A surface crowded with lysine and glutamate poses a chemical problem for any binder: its charged groups are well solvated, and each one that is buried must find a partner to replace the water it loses. The target here, a HicA family toxin from a bacterial type II toxin-antitoxin system, was rich in both residues. The binder was a 122-residue nanobody (VHH), and each mutant was made from the running best and compared with it. All structures and binding outcomes described here were computed, not measured.

Target sequence: MTEKKIKLYKKLNESSTNAKFHEICNLAEEVGFEFRNQSGSHKIYKHPVYKKMMNFQPDKRDNSKAKKYQVSQLITFIDDNNLIKENK

Starting nanobody: AVQLQASGGGFVQPGGSLRLSCAASGFTGDDYHMGWFRQAPGKEREFVSYITRFSDSTYYEDSVKGRFTISRDNSKNTVYLQMNSLRAEDTATYYCAASESLTSDGTRINYWGQGTQVTVSS

Predicted complex (target, then binder):
Amino acid sequence: MTEKKIKLYKKLNESSTNAKFHEICNLAEEVGFEFRNQSGSHKIYKHPVYKKMMNFQPDKRDNSKAKKYQVSQLITFIDDNNLIKENK
Amino acid sequence: AVQLQASGGGFVQPGGSLRLSCAASGFTGDDYHMGWFRQAPGKEREFVSYITRFSDSTYYEDSVKGRFTISRDNSKNTVYLQMNSLRAEDTATYYCAASESLTSDGTRINYWGQGTQVTVSS
């Protein structure tokens, strides 16, 4: 199970422009973000420990994909707070 | 149909231990986040712990951190709550929960189990 979280993190970190929308949502949930509500196509998440809010929306050009900057925001938050540790 | 059957409750002295089980049917083990909530008489149902569906990451309410451990055995489609160092304030009905978007405030729960009673008293 830990390997799946690390693999998903690495995939999104290496190719944020090809990230699937469900993948950014899954990774957020796996690192403790909780779905709060949806406003139109926007899914709103909150991390109850860090009090961080994030908004994920499908890319306008390809609705199966996440927006690059939102993937980058999640990856940066994960890195800044050490939420994913590399396998030993 | 999804069904959750909680068991393992009982009477125990302060400082004692109990292990709750939640047997699930009607889905595979990685379809849902799973967790435990509890409700004491006259109080609102409160979050205890959950385990994520993808990586089995675990999250706990502050008052139980270090005393309770949630785990999952996908071969038995069962989630456990190991409760150590029990206190009188842990007395409650404990409910197993499953949801695609489980939240610690108990909103967005797809399925609830029937509950199992835990009573901590001398």

Residues were numbered sequentially along each chain, not by an antibody scheme. The starting nanobody, which served as the initial running best, could not be placed reliably on the target.

The substitution T103H replaced a small hydroxyl-bearing side chain in the binder's CDR3 with an imidazole ring. No target partner could be assigned to the original threonine. The T103H mutant's predicted grip on the target was looser than before. Its placement was also uncertain, so no contact explained the loss, and T103 was retained.

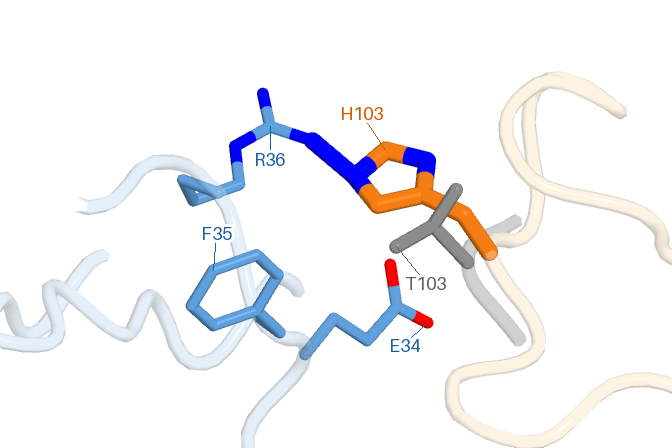
Close-up of T103H with target residues E34, F35 and R36, showing the old side chain in gray, the new one in orange and the target's residues in blue. Throughout, dashed lines are the polar contacts of just the one model drawn; the discussion ignores those that don't recur across predictions.

S101T added a methyl branch to a CDR3 serine whose contacts were likewise undefined. With S101T installed, the nanobody was predicted to be an inferior binder, and no dependable binding mode emerged. Both residues carry a hydroxyl, so the added bulk close to the backbone may have suited the loop poorly.

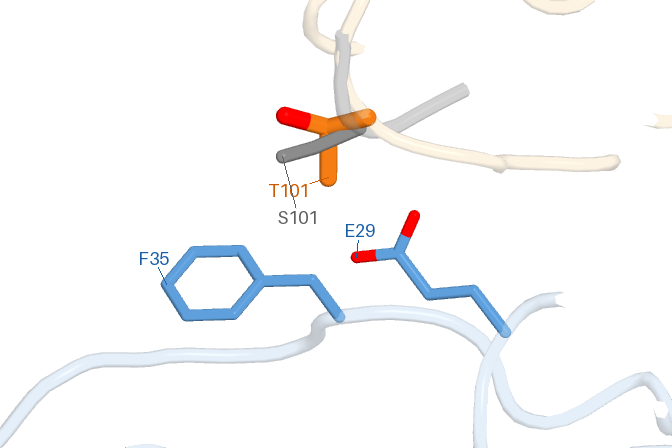
Close-up of S101T with target residues E29 and F35.

Y50M+T52N exchanged an aromatic ring for a flexible thioether and a hydroxyl for an amide, both in the binder's CDR2. Neither original residue had an established partner. The double mutant was expected to show weaker binding than the running best. Its interface remained unresolved, and this comparison could not divide the loss between the two substitutions.

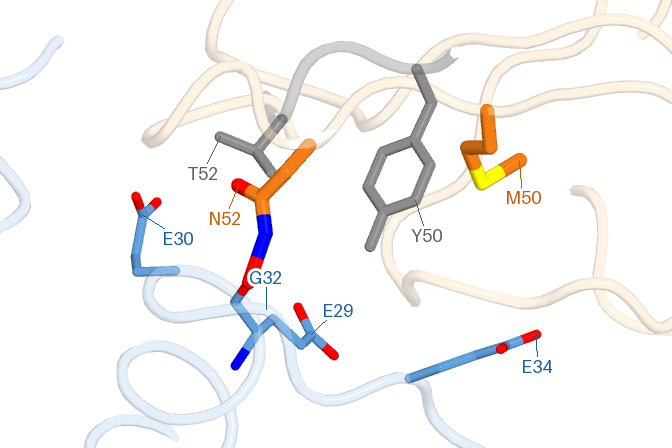
Close-up of Y50M+T52N with target residues E29, E30, G32 and E34.

S55L placed a larger, nonpolar side chain at a CDR2 serine of unknown contacts. The mutant's modelled hold on the target was looser than that of the running best. The leucine could not be located against the target with confidence, although one plausible inference was that the position preferred a small polar residue.

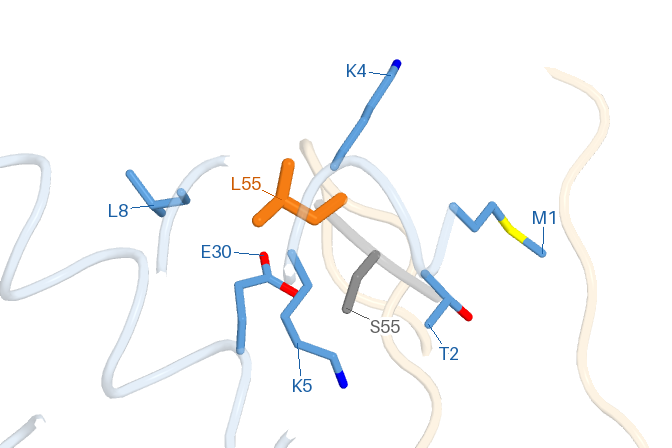
Close-up of S55L with target residues M1, T2, K4, K5, L8 and E30.

T103Y introduced a phenol ring at the CDR3 threonine, which still had no assignable partner. With T103Y in place, the nanobody was computed to be a poorer binder, and its orientation stayed in doubt. Histidine and tyrosine had both fared worse than threonine, suggesting that a bulky ring was unwelcome at this point in the loop.

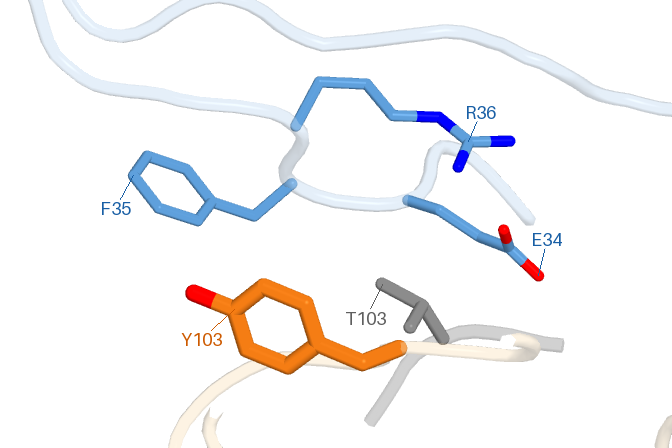
Close-up of T103Y with target residues E34, F35 and R36.

S55R gave CDR2 a long, positively charged side chain in place of the serine, whose surroundings were undetermined. The mutant was predicted to bind more weakly than the running best. No trustworthy contacts were obtained. Because leucine and arginine differ greatly in polarity, their shared result pointed tentatively to size or to loss of the serine hydroxyl.

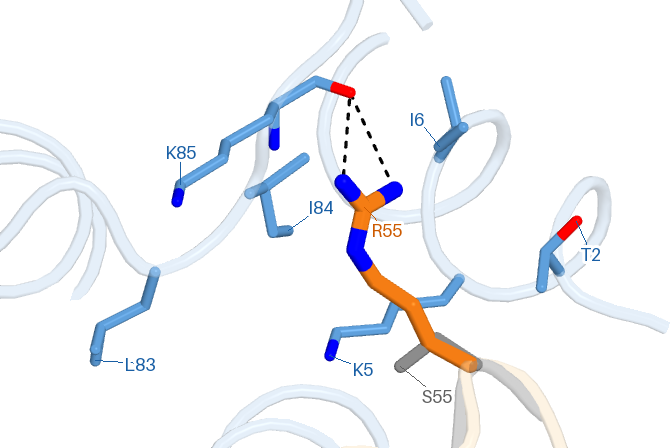
Close-up of S55R, with the old binder laid onto the new pose and target residues T2, K5, I6, L83, I84 and K85 drawn.

F54E+S55A turned a CDR2 phenylalanine into an acid and removed the hydroxyl from its neighbor. What either residue had touched was unknown. The computed grip of this mutant was looser than before, and the complex was again poorly defined. Loss of aromatic surface, the new charge or loss of a hydrogen-bonding group could each have contributed.

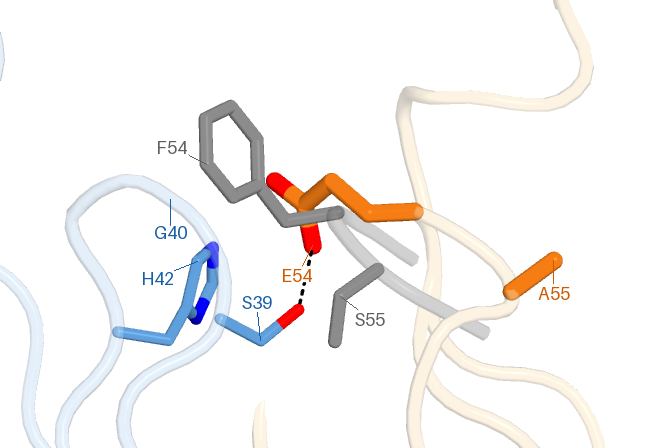
Close-up of F54E+S55A, with the old binder laid onto the new pose and target residues S39, G40 and H42 drawn.

L102K replaced a hydrophobic CDR3 residue, for which no contacts could be specified, with a flexible cation. With L102K installed, the nanobody was modelled as an inferior binder. No reliable partner was found for the lysine. Burying an ammonium group costs more than burying leucine, which offered a possible but unconfirmed reason.

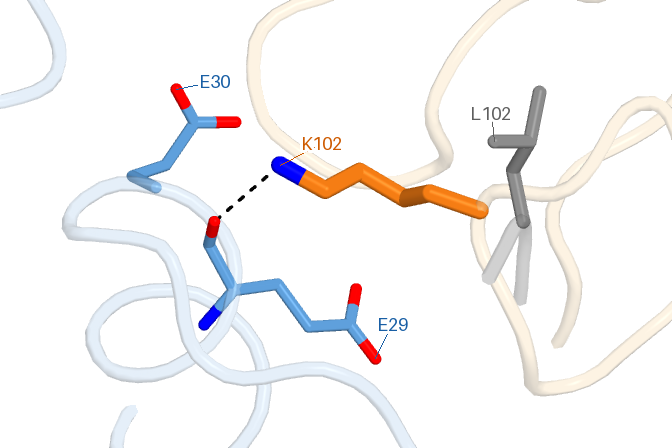
Close-up of L102K with target residues E29 and E30.

H33R exchanged a compact, largely neutral ring in the binder's CDR1 for a longer, charged side chain. The histidine's role at the interface was undefined. Weaker binding than the running best was expected of the H33R mutant. Its geometry was too uncertain to supply an explanation, and the histidine was kept.

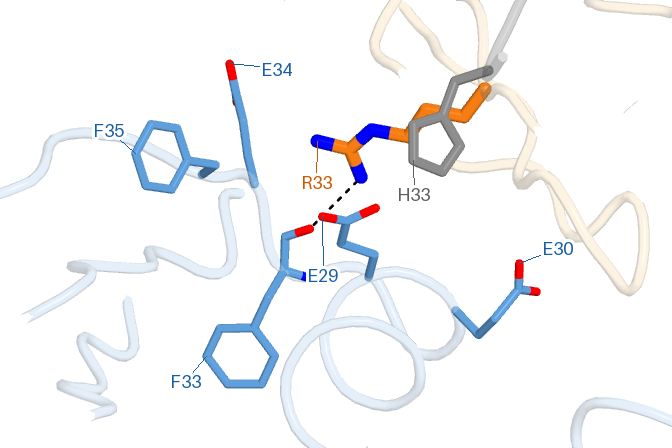
Close-up of H33R with target residues E29, E30, F33, E34 and F35.

T52N was then examined alone, again without known contacts for the CDR2 threonine. The mutant's predicted grip was looser than before, and it did not settle into a credible complex. Asparagine was therefore unfavorable even without Y50M, perhaps because its amide could not reproduce the reach and branched shape of threonine.

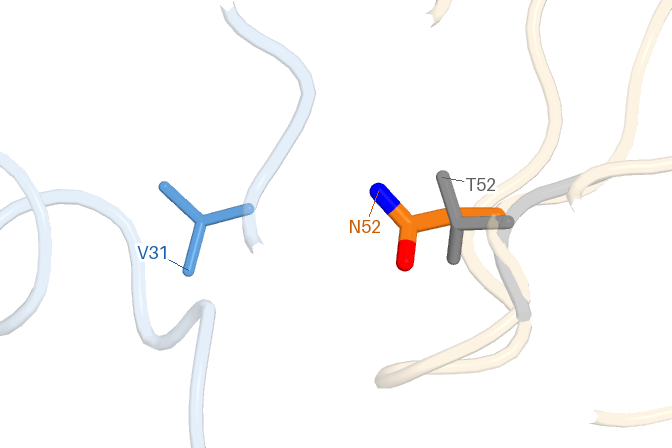
Close-up of T52N, with the old binder laid onto the new pose and target residue V31 drawn.

F54E+S101G combined an acid in CDR2 with removal of a CDR3 side chain, at two positions lacking defined partners. With both installed, the nanobody was predicted to be a poorer binder. Its contacts could not be established. Both mutants containing F54E had lost ground, but that substitution was never isolated, and the added flexibility of glycine might also have been costly.

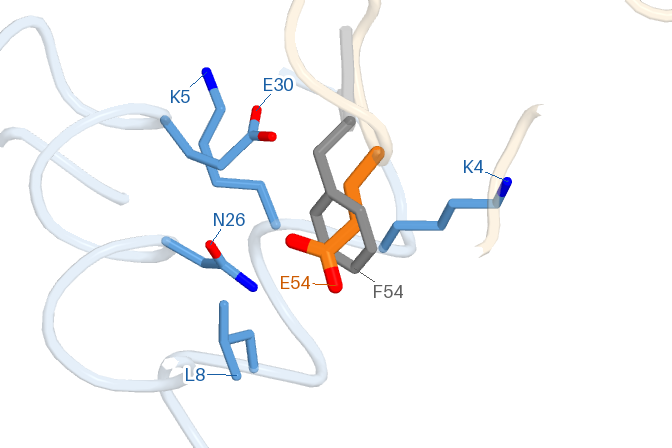
Close-up of F54E with target residues K4, K5, L8, N26 and E30.

T52D put a carboxylate in place of the CDR2 threonine, whose partners remained unidentified. The mutant was expected to show weaker binding than the running best, and its position on the target was doubtful. Neutral asparagine had also been disfavored, so charge alone seemed unlikely to explain the preference for threonine. The starting nanobody remained the running best.

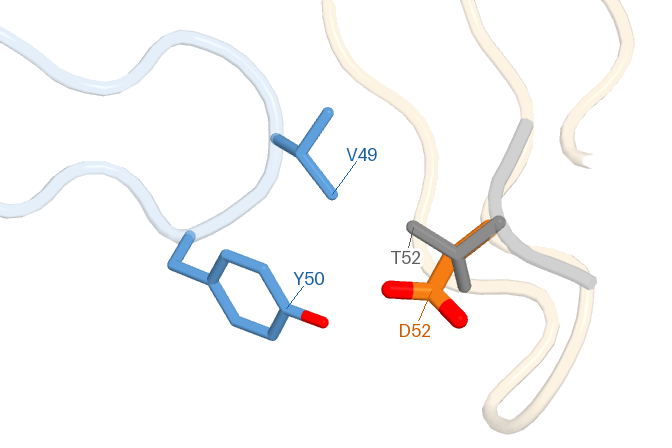
Close-up of T52D, with the old binder laid onto the new pose and target residues V49 and Y50 drawn.

S101Y replaced the CDR3 serine, which had no assignable contacts, with a large aromatic residue. The S101Y mutant's predicted grip on the target was tighter than before, and it became the running best. The complex was now defined well enough to interpret: binder Y101 lay against target F35 and formed a hydrogen bond with target K43. Tyrosine probably suited this spot because its ring could cover nonpolar surface while carrying a hydroxyl far enough to reach the lysine. Serine, threonine and glycine offered neither that surface nor that reach.

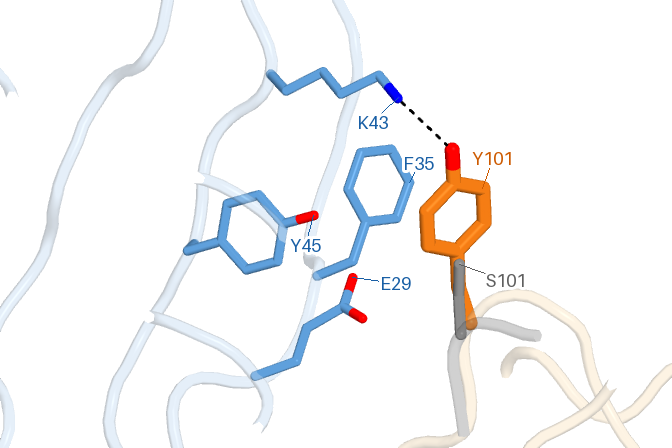
Close-up of S101Y with target residues E29, F35, K43 and Y45.

T52H was made on the S101Y background, where binder T52 rested against target E30 and formed a hydrogen bond with it. With T52H installed, the nanobody was predicted to be a far inferior binder. It could no longer be positioned reliably, and the substitution was dropped. A short hydroxyl donor is well matched to a nearby carboxylate, and the imidazole was probably too large to preserve that arrangement. A requirement for threonine's particular geometry also fitted the earlier results with asparagine and aspartate.

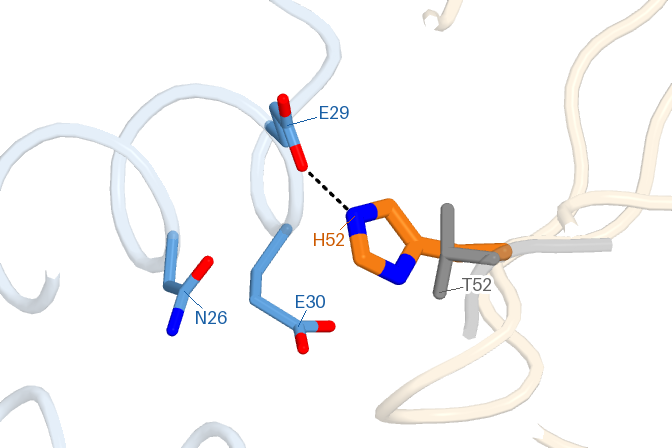
Close-up of T52H with target residues N26, E29 and E30.

S104V altered a CDR3 serine that made hydrogen bonds to target E34 through both its backbone and its side chain. The mutant was expected to show much weaker binding than the running best. No dependable binding mode remained, and S104 was retained. Valine has no hydroxyl to offer the glutamate, and its branched side chain may also have disturbed the backbone hydrogen bond.

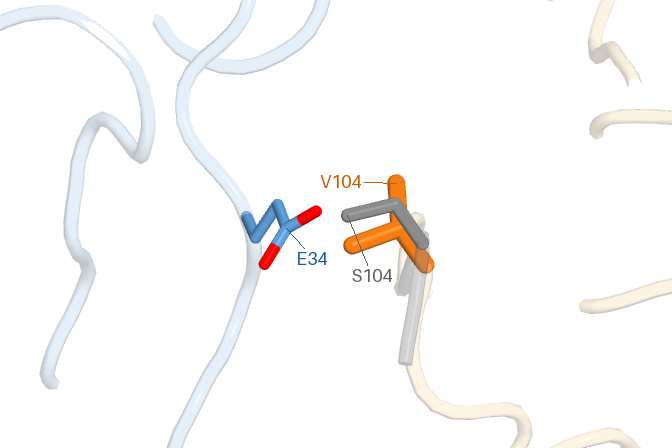
Close-up of S104V with target residue E34.

Y59N shortened a CDR2 residue that had lain against target G32 and formed hydrogen bonds with the backbone of target E30 and G32. The mutant's modelled grip was tighter than before, and Y59N was carried forward with S101Y. N59 itself only grazed target E34 and P48. Elsewhere, binder D30 gained a salt bridge to target K4, binder Y50 settled against target E34, and binder Y101 added packing with target K43. In exchange, binder F54 lost its backbone hydrogen bond to target K4 and its contact with target L8, while binder S57 lost a hydrogen bond to target E30. The benefit thus seemed indirect, with the smaller residue perhaps allowing the nanobody to seat itself differently.

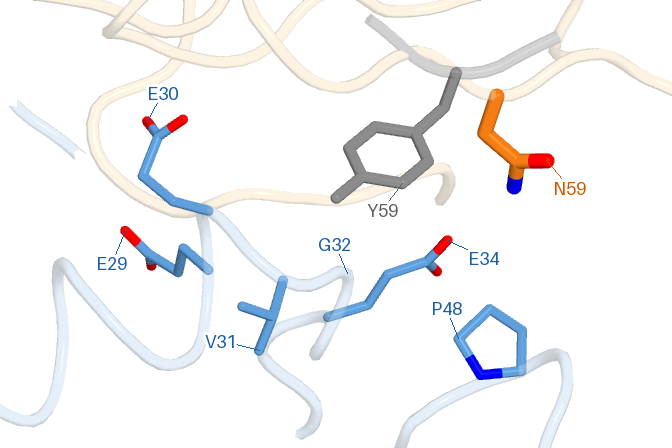
Close-up of Y59N with target residues E29, E30, V31, G32, E34 and P48.

G29F+D56G added an aromatic ring to CDR1 and removed an acid from CDR2. Binder G29 had made no persistent contact with the target, whereas binder D56 had touched target M1, T2 and K5 and formed a hydrogen bond with the T2 backbone. With G29F+D56G installed, the nanobody was predicted to be a superior binder and became the running best. F29 also lacked a lasting target contact, and G56 only brushed target M1 and E30. However, binder F54 recovered its backbone hydrogen bond to target K4 and its packing with target L8, and binder S57 regained its hydrogen bond to target E30. The salt bridge from binder D30 to target K4 disappeared, as did the packing and hydrogen bond between binder Y50 and target E34. Glycine may have let CDR2 fit the target's helices more closely, but an effect of F29 on loop shape was also possible, and neither substitution was tested alone.

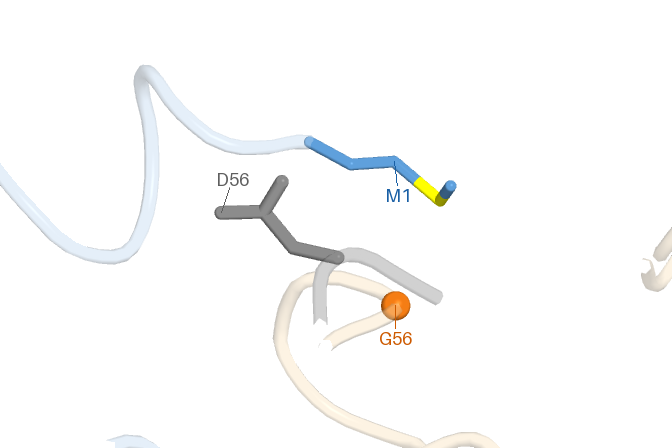
Close-up of D56G, with the old binder laid onto the new pose and target residue M1 drawn.

The best design of the series was G29F+D56G+Y59N+S101Y. Its predicted binding was far better than that of the starting nanobody, although the modelled interface carried only moderate confidence.

Final nanobody: AVQLQASGGGFVQPGGSLRLSCAASGFTFDDYHMGWFRQAPGKEREFVSYITRFSGSTNYEDSVKGRFTISRDNSKNTVYLQMNSLRAEDTATYYCAASEYLTSDGTRINYWGQGTQVTVSS

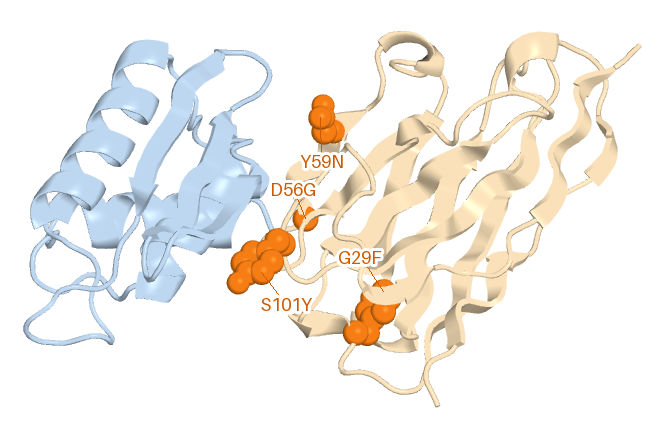
The whole final complex, with the target in pale blue, the binder in pale orange and the side chains that differ from the start as orange spheres.

Taken together, the predictions favored a binder that met the target's glutamates largely with hydroxyl and backbone donors, and placed a few large hydrophobic side chains beside them. CDR3 covered the target's strands. Binder position 101 was best served by tyrosine, which packed with target F35 and K43 and formed a hydrogen bond with the lysine. Binder L102 laid its nonpolar side chain against target E29 and E34, while its backbone formed hydrogen bonds with E29 and with the backbone of F35. Binder S104 supplied a small hydroxyl for target E34. Binder R108 lay along target R36 and formed a hydrogen bond with its backbone, although this brought like charges together and no alternative was tested.

On the target's helices, the predictions favored small hydroxyl-bearing residues at binder T52, S55 and S57, all of which formed hydrogen bonds with target E30. S55 also touched target M1 and K5, and S57 formed a hydrogen bond with K5. The aromatic binder residue F54 rested against target K4, L8 and E30, while target E29 received a hydrogen bond from binder H33 and a salt bridge from binder R53. The favored design had smaller residues at binder positions 56 and 59, even though the larger originals had made more direct contact.

The predictions disfavored asparagine, aspartate or histidine at binder position 52, leucine or arginine at 55, threonine at 101, histidine or tyrosine at 103, and valine at 104. Added positive charge at binder position 33 or 102 also fared poorly, despite the acidic residues at the site. The largest predicted losses came from replacing binder T52 or S104, each a small hydroxyl-bearing residue paired with a target glutamate.